# Side-chain changes in a minibinder modelled against a cyanovirin-N domain-containing protein

The starting design is a 73-residue minibinder, modelled against a cyanovirin-N domain-containing protein from Pseudomonadota.

Target sequence: MKNFFLTAAFVCAAGGAYAAPSTFQQTCSNIEFAYLGSDAGVAATCLTAAGAPNQTSIVVPGISNENGTLTRSGGASSFQKSCGNIDIQITGTAGVFLTALCRDGNGNSQSTSIEIEGLGNNDGNLAF

Starting design: QKRLDFKAIGKGEEQIIAEYFRLNRDFLKGSKNLEEALADLEEQIERKFRRRGLSLKKGRELFEKRKKEFLAA

Folding the sequences together gives this model.
Amino acid sequence: MKNFFLTAAFVCAAGGAYAAPSTFQQTCSNIEFAYLGSDAGVAATCLTAAGAPNQTSIVVPGISNENGTLTRSGGASSFQKSCGNIDIQITGTAGVFLTALCRDGNGNSQSTSIEIEGLGNNDGNLAF
Amino acid sequence: QKRLDFKAIGKGEEQIIAEYFRLNRDFLKGSKNLEEALADLEEQIERKFRRRGLSLKKGRELFEKRKKEFLAA
Repeated sequence: MKNFFLTAAFVCAAGGAYAAPSTFQQTCSNIEFAYLGSDAGVAATCLTAAGAPNQTSIVVPGISNENGTLTRSGGASSFQKSCGNIDIQITGTAGVFLTALCRDGNGNSQSTSIEIEGLGNNDGNLAF
Repeated sequence: QKRLDFKAIGKGEEQIIAEYFRLNRDFLKGSKNLEEALADLEEQIERKFRRRGLSLKKGRELFEKRKKEFLAA
């Protein structure tokens, strides 16, 4: 019974480290990609525990451009230096995705996406 | 970081567009199809303008001016 639930949760997983889906989209609106200085981030209007709207943003770490493909990396995100048309897509039950057109080694742009994992709303503030 | 993106930029449409060209300089310069990359940048800027309630007409005019300067360099 528990194994069946866990199996369904991992059907699309590569089998590495387990990360929870983002949940902030349940109580936040006006979700968009934002440059925060030179960093890549998410901005949204999130409900506090009292139900009040709060404008909030957070830097999204750990994403790089590897030859036109968004991939996970350590440390600060660097993909925004060589990717354009960056956006956030919310696809129903599939999760929250960062989408971009990323330059490959030949200078061509490749359409690519990566899930933003583990991002939630803590009393009106975006948090991992 | 609780400040609105448009509030942080606060300097109007021209400043937003200048910032986007600055932040996307390496993407533009490294792209094999520069016209396509500039169209992608314009699309991203227009989404920002729509979400902030800024004039899309003014945004397009300012983008074209900056694009011409970029292509002439």

All structures, and all gains and losses in binding, are computed rather than measured.

The binder sits on the target mainly through its second and third helices. On helix 2, Y20, L23 and N24 meet the target's strand residue Y35, while F27 lies against the target's S82, C83 and G84. Helix 3 faces the target's loop residues N85 and I86 and forms salt bridges to its strand residues E32 and D87. In the binder's loops, K32 meets the target's G107, and Q1 and L4 rest on its S57 and Q55, respectively.

## Trial 1

The change is F to D at position 27, where the helix 2 phenylalanine packs against the target's S82, C83 and G84. Relative to the starting design, this is predicted to make a far poorer binder. The variant has no reliable placement, probably because a short, charged side chain cannot cover the surface that the ring does.

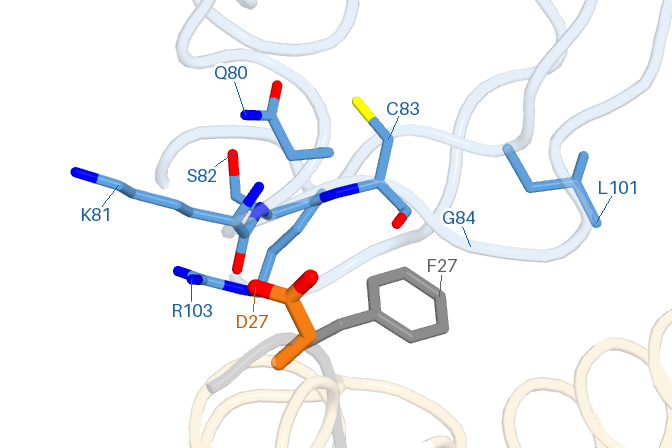
F to D at position 27, overlaid on the earlier pose near the target's S82, C83 and G84, with the old side chain gray, the new one orange and the target blue. Only one of the repeated predictions is pictured each time, with dashes for its possible hydrogen bonds; the discussion ignores those that don't recur across predictions.

## Trial 2

Helix 3 receives D to Y at position 40 and E to Q at position 43. The aspartate rests on the target's N85 and L101, and the glutamate hydrogen-bonds to that same N85. Predicted binding moves sharply downward from the starting design. The new side chains make the same contacts as the old, so these leave the loss unexplained.

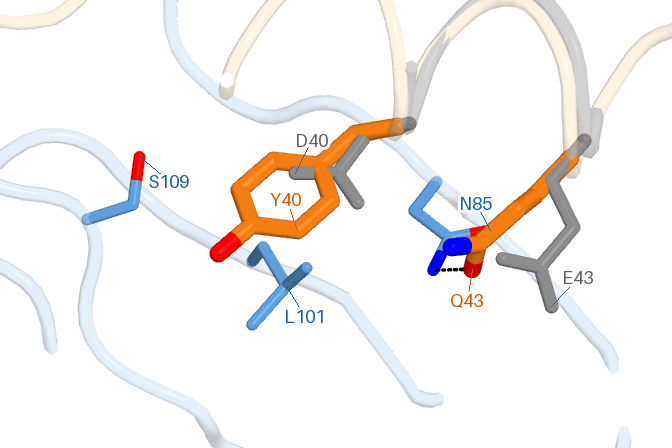
D to Y at position 40 and E to Q at position 43, with the target's N85 and L101.

## Trial 3

N to Y at position 24 accompanies F to D at position 27. The asparagine hydrogen-bonds to the target's Y35, and the phenylalanine covers its S82 to G84. The interface is predicted to bind far worse than the starting one. No convincing pose emerges, but D27 alone has that effect, so little can be said about the tyrosine.

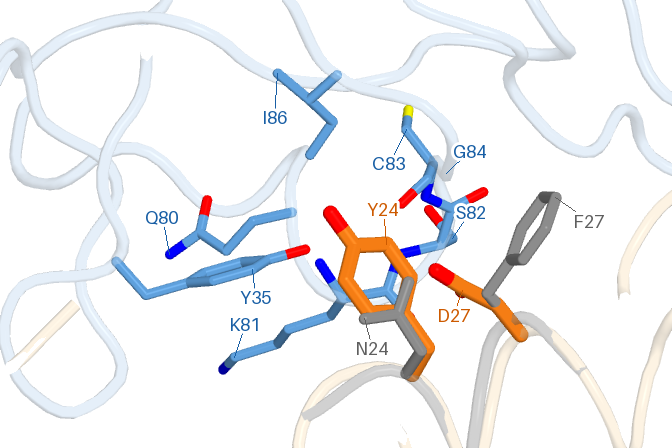
N to Y at position 24 and F to D at position 27, overlaid on the earlier pose by the target's Y35 and G84.

## Trial 4

The changes are D to S at position 26, which only grazes the target's K81 and R103, and R to E at position 51, which packs and forms a salt bridge with the target's E32. Computed binding is much weaker than for the starting design. The pose is uncertain. Repulsion between the new glutamate and the target's E32 is plausible, although the serine may also contribute.

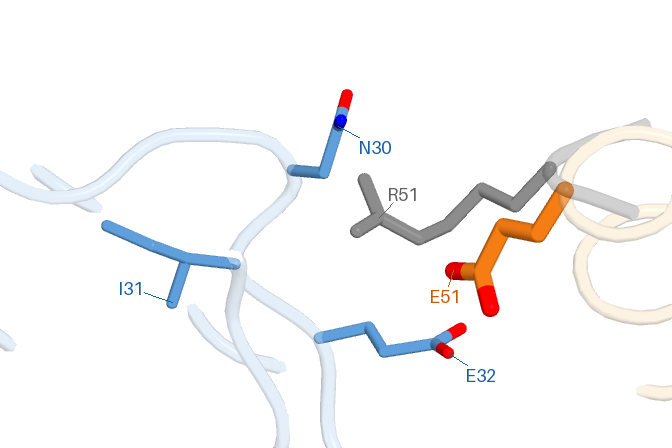
R to E at position 51, overlaid on the earlier pose beside the target's E32.

## Trial 5

D to S at position 26 now comes with G to A at position 30. Both helix 2 residues brush the target's R103, with the aspartate also near its K81 and the glycine near its G107. The pair greatly reduces predicted affinity against the starting design. The model cannot place the variant with confidence. Losing an acid near basic residues, or filling the space glycine leaves, could matter, but such light contacts settle nothing.

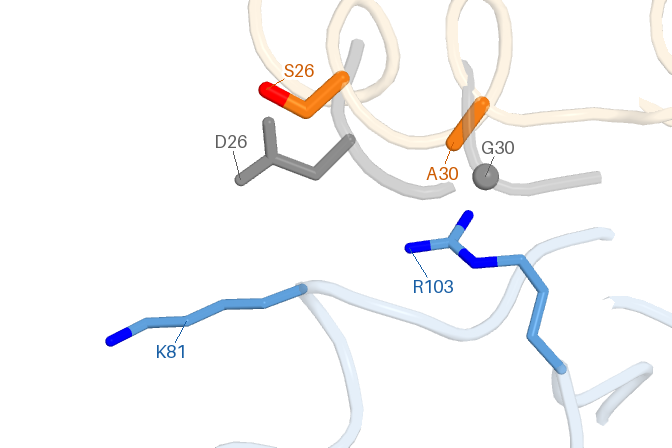
D to S at position 26 and G to A at position 30, with the target's K81 and R103.

## Trial 6

This trial combines N to K at position 24, the hydrogen-bond partner of the target's Y35, with K to I at position 32, which packs on the target's G107 and bonds to it backbone to backbone. Relative to the starting design, the result is a much poorer predicted binder. It has no dependable pose. Lysine may be too long to replace the asparagine's bond, or branched isoleucine may strain the loop.

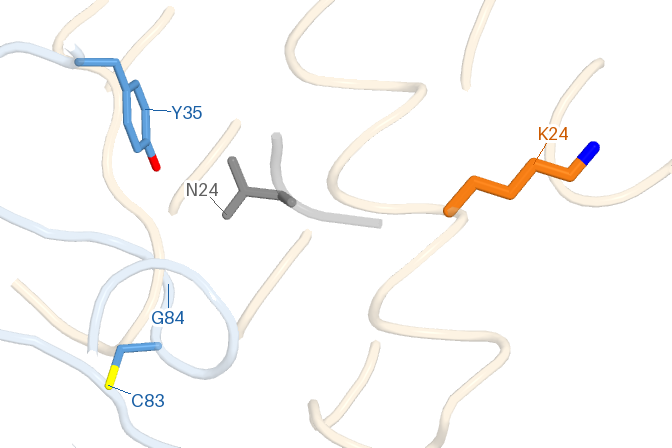
N to K at position 24, overlaid on the earlier pose near the target's Y35.

## Trial 7

The change is K to F at position 2, a loop residue in faint contact with the target's N54, Q55 and T56. In the model, binding falls far below that of the starting design. The pose becomes uncertain, an effect that the lysine's marginal contacts do not account for.

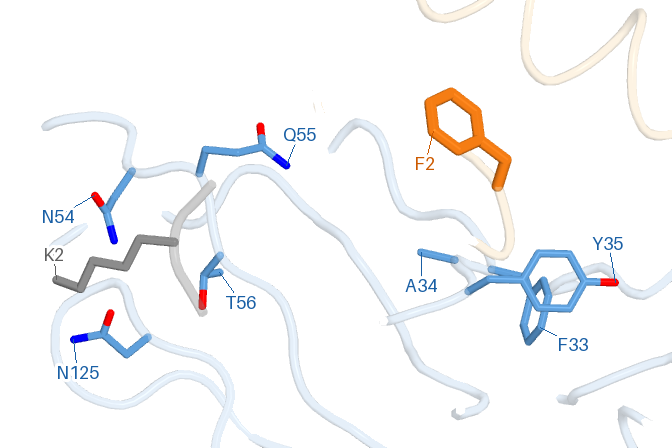
K to F at position 2, overlaid on the earlier pose by the target's N54, Q55 and T56.

## Trial 8

F to L at position 27 alters the residue covering the target's S82 to G84, and E to Y at position 43 alters a hydrogen-bond partner of its N85. The variant is expected to bind far worse than the starting design. It finds no settled pose. Leucine is hydrophobic but lacks a flat face, which may matter here, though the bulky tyrosine could equally be responsible.

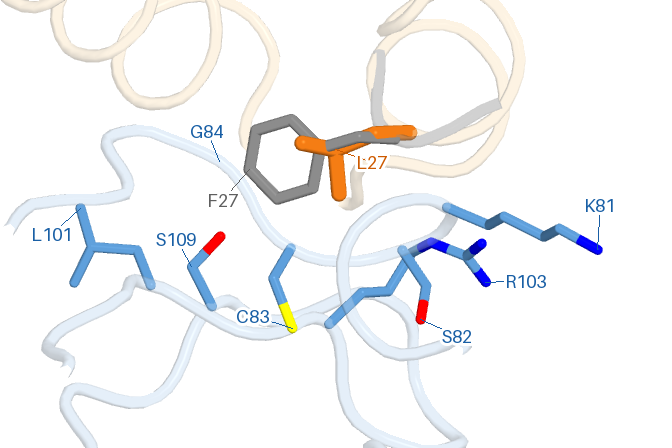
F to L at position 27, overlaid on the earlier pose by the target's S82, C83 and G84.

## Trial 9

The change is F to W at position 27, again the ring lying on the target's S82, C83 and G84. Computed binding is tighter than for the starting design, and this variant becomes the best design so far. Tryptophan keeps the packing and adds a hydrogen bond to the backbone of the target's L101. The indole probably suits this site because it offers both a broad face, which can lie close against glycine, and an NH donor that phenylalanine lacks.

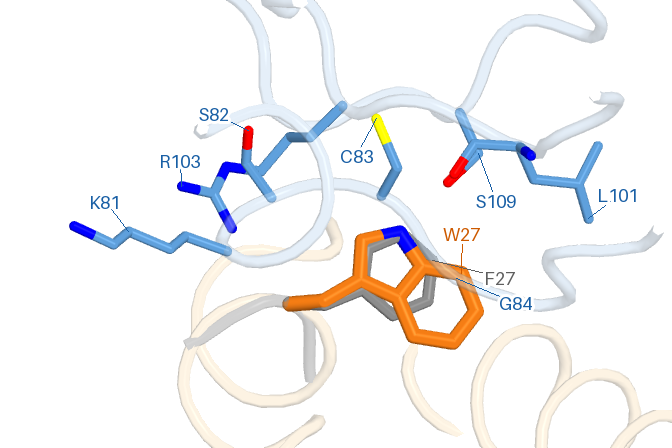
F to W at position 27, with the target's S82, C83, G84 and L101.

## Trial 10

With W27 carried forward, the changes are Q to N at position 44 and R to N at position 47. The glutamine hydrogen-bonds to the target's Y35 and N85 backbone. The arginine hydrogen-bonds to the target's N85 and I86 backbone, and packs and forms a salt bridge with its D87. The substitutions sharply reduce predicted affinity against the best design so far. No reliable pose remains, perhaps because the shorter side chains cannot reach these partners.

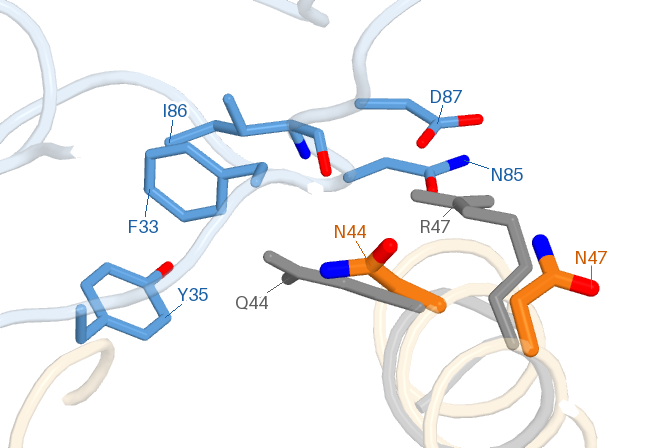
Q to N at position 44 and R to N at position 47, overlaid on the earlier pose near the target's Y35, N85 and D87.

## Trial 11

R to G at position 47 removes the side chain that spans the target's N85, I86 and D87. Relative to the best design so far, this makes a far poorer predicted binder. Its placement is uncertain. Glycine offers neither charge nor side-chain hydrogen bonds, and it may also loosen helix 3.

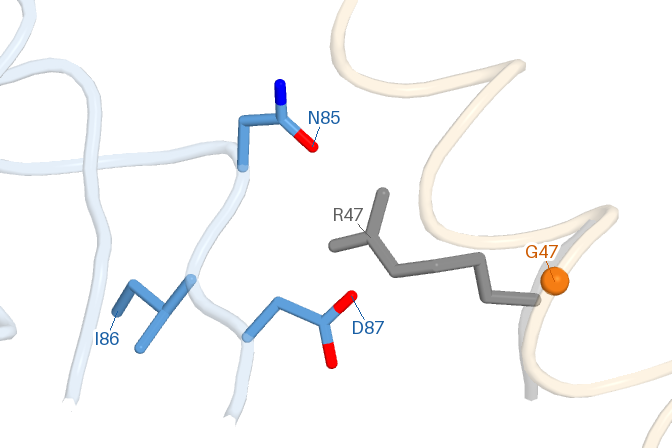
R to G at position 47, with the target's N85, I86 and D87.

## Trial 12

R to K at position 47 changes the same partner of the target's N85, I86 and D87. Modelled binding drops well below that of the best design so far. Lysine keeps the salt bridge to D87 but loses the packing and the hydrogen bonds to N85 and I86. The binder's Q44 also releases the target's Y35, while its K48 gains packing on the target's E32. Charge alone appears insufficient: arginine's flat guanidinium group can engage several acceptors at once.

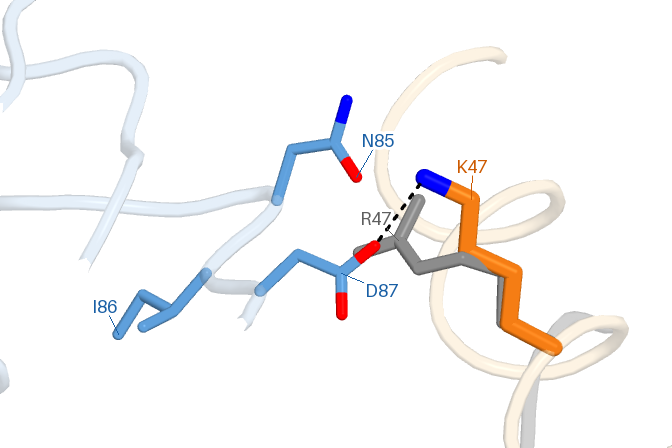
R to K at position 47, with the target's N85, I86 and D87.

## Trial 13

The changes are K to H at position 32, which bonds to and packs on the target's G107, and D to L at position 40, which rests on its N85 and L101. The interface is predicted to bind worse than that of the best design so far. Histidine still packs on G107 but trades the backbone bond for hydrogen bonds to the target's N106 backbone and N108. Leucine touches only N85. The binder's K48 gains packing on the target's E32, but its E43 and Q44 lose their bonds to N85 and Y35, respectively. The new contacts seemingly fail to offset the losses.

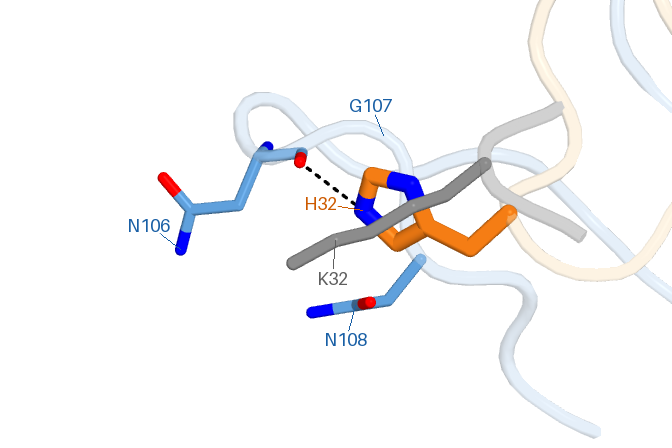
K to H at position 32, with the target's N106, G107 and N108.

## Trial 14

The change is R to L at position 47, the arginine bonded to the target's N85, I86 and D87. Computed binding is much weaker than for the best design so far. No trustworthy pose results. Leucine favors helices, so the loss more likely reflects missing polar contacts than a loosened helix.

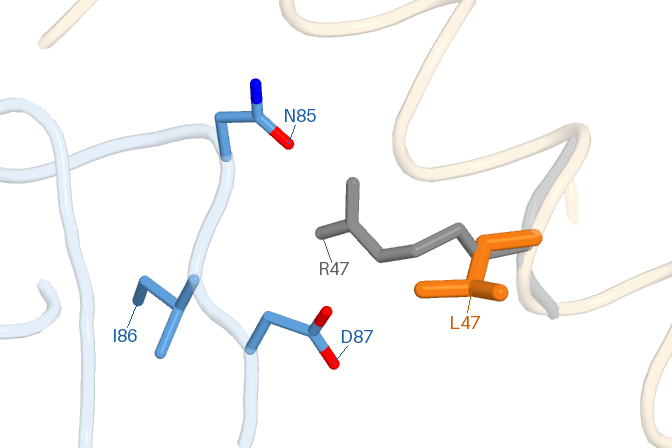
R to L at position 47, overlaid on the earlier pose by the target's N85, I86 and D87.

## Trial 15

G to Q at position 30, lightly touching the target's R103 and G107, is paired with K to L at position 32, which packs on G107 and bonds to its backbone. Together they greatly reduce predicted affinity against the best design so far. Glutamine packs on R103, leucine on the target's G107 and N108, and the binder's K48 on the target's E32, but the backbone bond disappears. That bond needs no particular side chain, so its loss suggests that the loop has shifted, through either change.

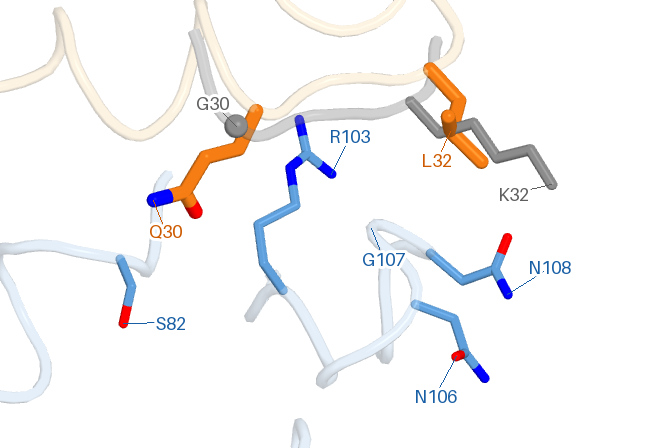
G to Q at position 30 and K to L at position 32, with the target's R103, G107 and N108.

## Trial 16

W to H at position 27 comes with R to F at position 47. The tryptophan covers the target's S82 to G84 and bonds to its L101 backbone, while the arginine engages its N85 to D87. Relative to the best design so far, the predicted binder is far poorer. It cannot be placed reliably. Losing the arginine may suffice, so the smaller ring at position 27 cannot be judged separately.

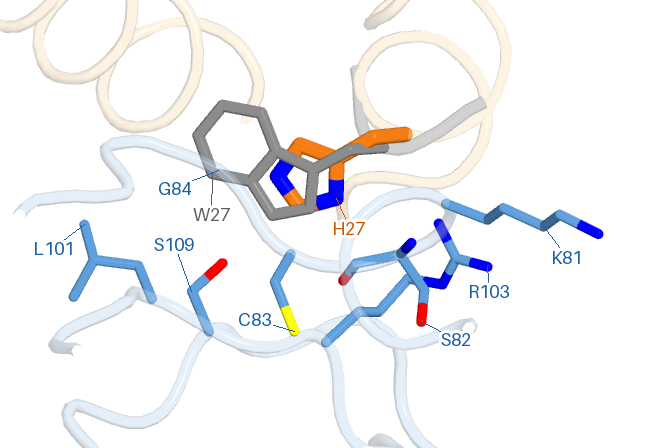
W to H at position 27, overlaid on the earlier pose near the target's S82, G84 and L101.

## Trial 17

The changes are D to Y at position 40, which rests on the target's N85 and L101, and R to N at position 52, which forms a salt bridge with the target's E32. Predicted binding moves upward from the best design so far, and both changes are kept. Tyrosine packs on the same residues, perhaps covering L101 better than a carboxylate does. Asparagine hydrogen-bonds to E32, while the binder's Q44 loses its bond to the target's Y35. Since Y40 also appears in trial 2, in different company and with a large predicted loss, neither change can be credited alone.

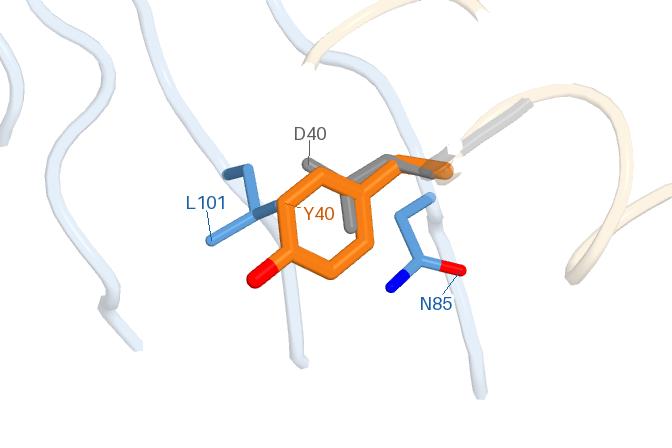
D to Y at position 40, with the target's N85 and L101.

## Trial 18

W to I at position 27 is combined with Q to V at position 44. The tryptophan now packs on the target's S82 to G84 and L101 and hydrogen-bonds to its L101 backbone and S109. The glutamine bonds to the backbone of the target's N85 and I86. The variant is expected to bind far worse than the best design so far.

The pose shifts, with isoleucine on the target's G84 and L101 to R103, and valine on its N85 and D87. The binder's Y20 and N24 leave the target's Y35, and its L23 leaves S38, while its N24 and A37 bond to N85 and its K32 packs on N108. Neither new side chain can hydrogen-bond, which may explain the slippage.

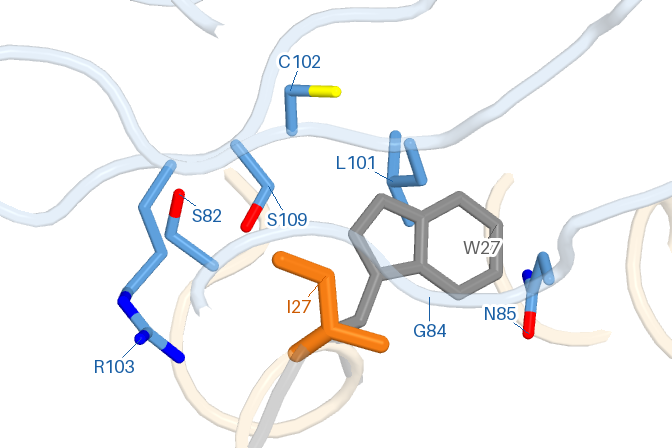
W to I at position 27, with the old binder overlaid on the new pose by the target's G84, L101 and R103.

## Trial 19

The changes are L to A at position 23, which packs on the target's Y35 and S38, and A to D at position 39, which has no steady target contact. Computed binding is tighter than for the best design so far, and both are kept. Alanine touches only Y35, and the aspartate makes no lasting contact. The binder's Q44 regains its bond to Y35 and gives up the one to the target's N85 backbone. A smaller residue may let Y35 settle more favorably, but the contacts do not clearly explain the gain or assign it to either change.

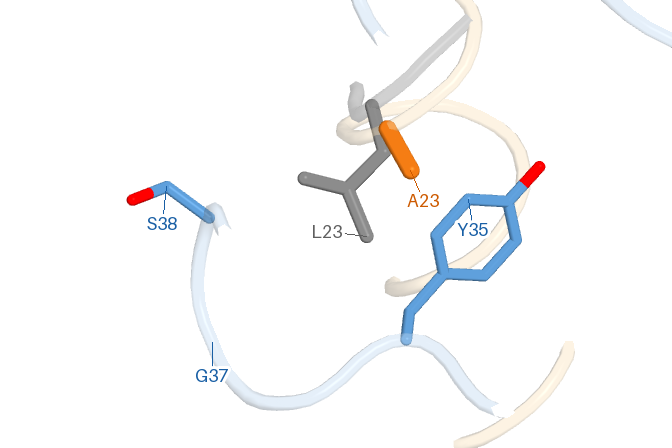
L to A at position 23, with the target's Y35 and S38.

## The final design and the target's preferences

The overall best design comes from trial 19 and carries A23, W27, D39, Y40 and N52. It is predicted to bind far better than the starting design, with a confidently modelled interface.

Final design: QKRLDFKAIGKGEEQIIAEYFRANRDWLKGSKNLEEALDYLEEQIERKFRRNGLSLKKGRELFEKRKKEFLAA

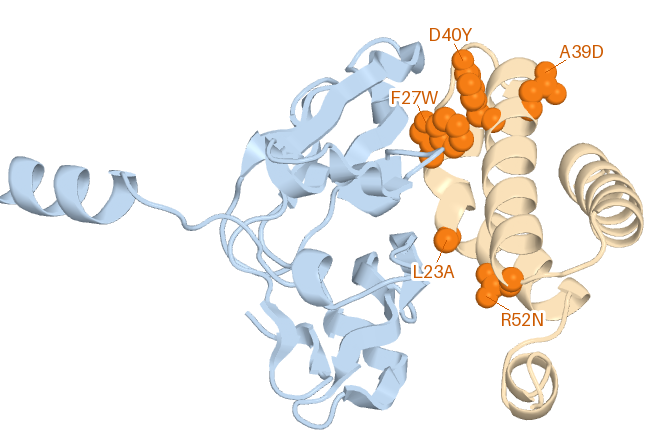
The final complex, with the target pale blue, the binder pale orange and side chains that differ from the start as orange spheres.

The predictions favor a binder that grips the target's S82 to D87 stretch with both helices, and the clearest evidence concerns positions 27 and 47. Position 27 wants a large aromatic side chain with a hydrogen-bond donor: tryptophan covers the target's S82 to G84 and bonds to its L101 backbone and S109. Position 47 wants arginine, which joins the target's N85, I86 and D87 as even lysine does not.

The supporting positions are less firmly assigned, because they are changed only in pairs or left untouched. The binder's Y20 and a small A23 pack on the target's Y35, while the amides of N24 and Q44 hydrogen-bond to it. The binder's Y40 covers the target's N85 and L101, and its K32 holds the backbone of G107. Its basic K48 and R51 finish in salt bridges with the target's E32 and D87, respectively.

The predictions argue against small or charged residues at position 27, against replacing R47, and, more tentatively, against acids facing the target's E32 or changes that break the backbone bond to its G107. Light contact is no guarantee of tolerance, since variants at binder positions 2, 26 and 30 all carry large predicted losses.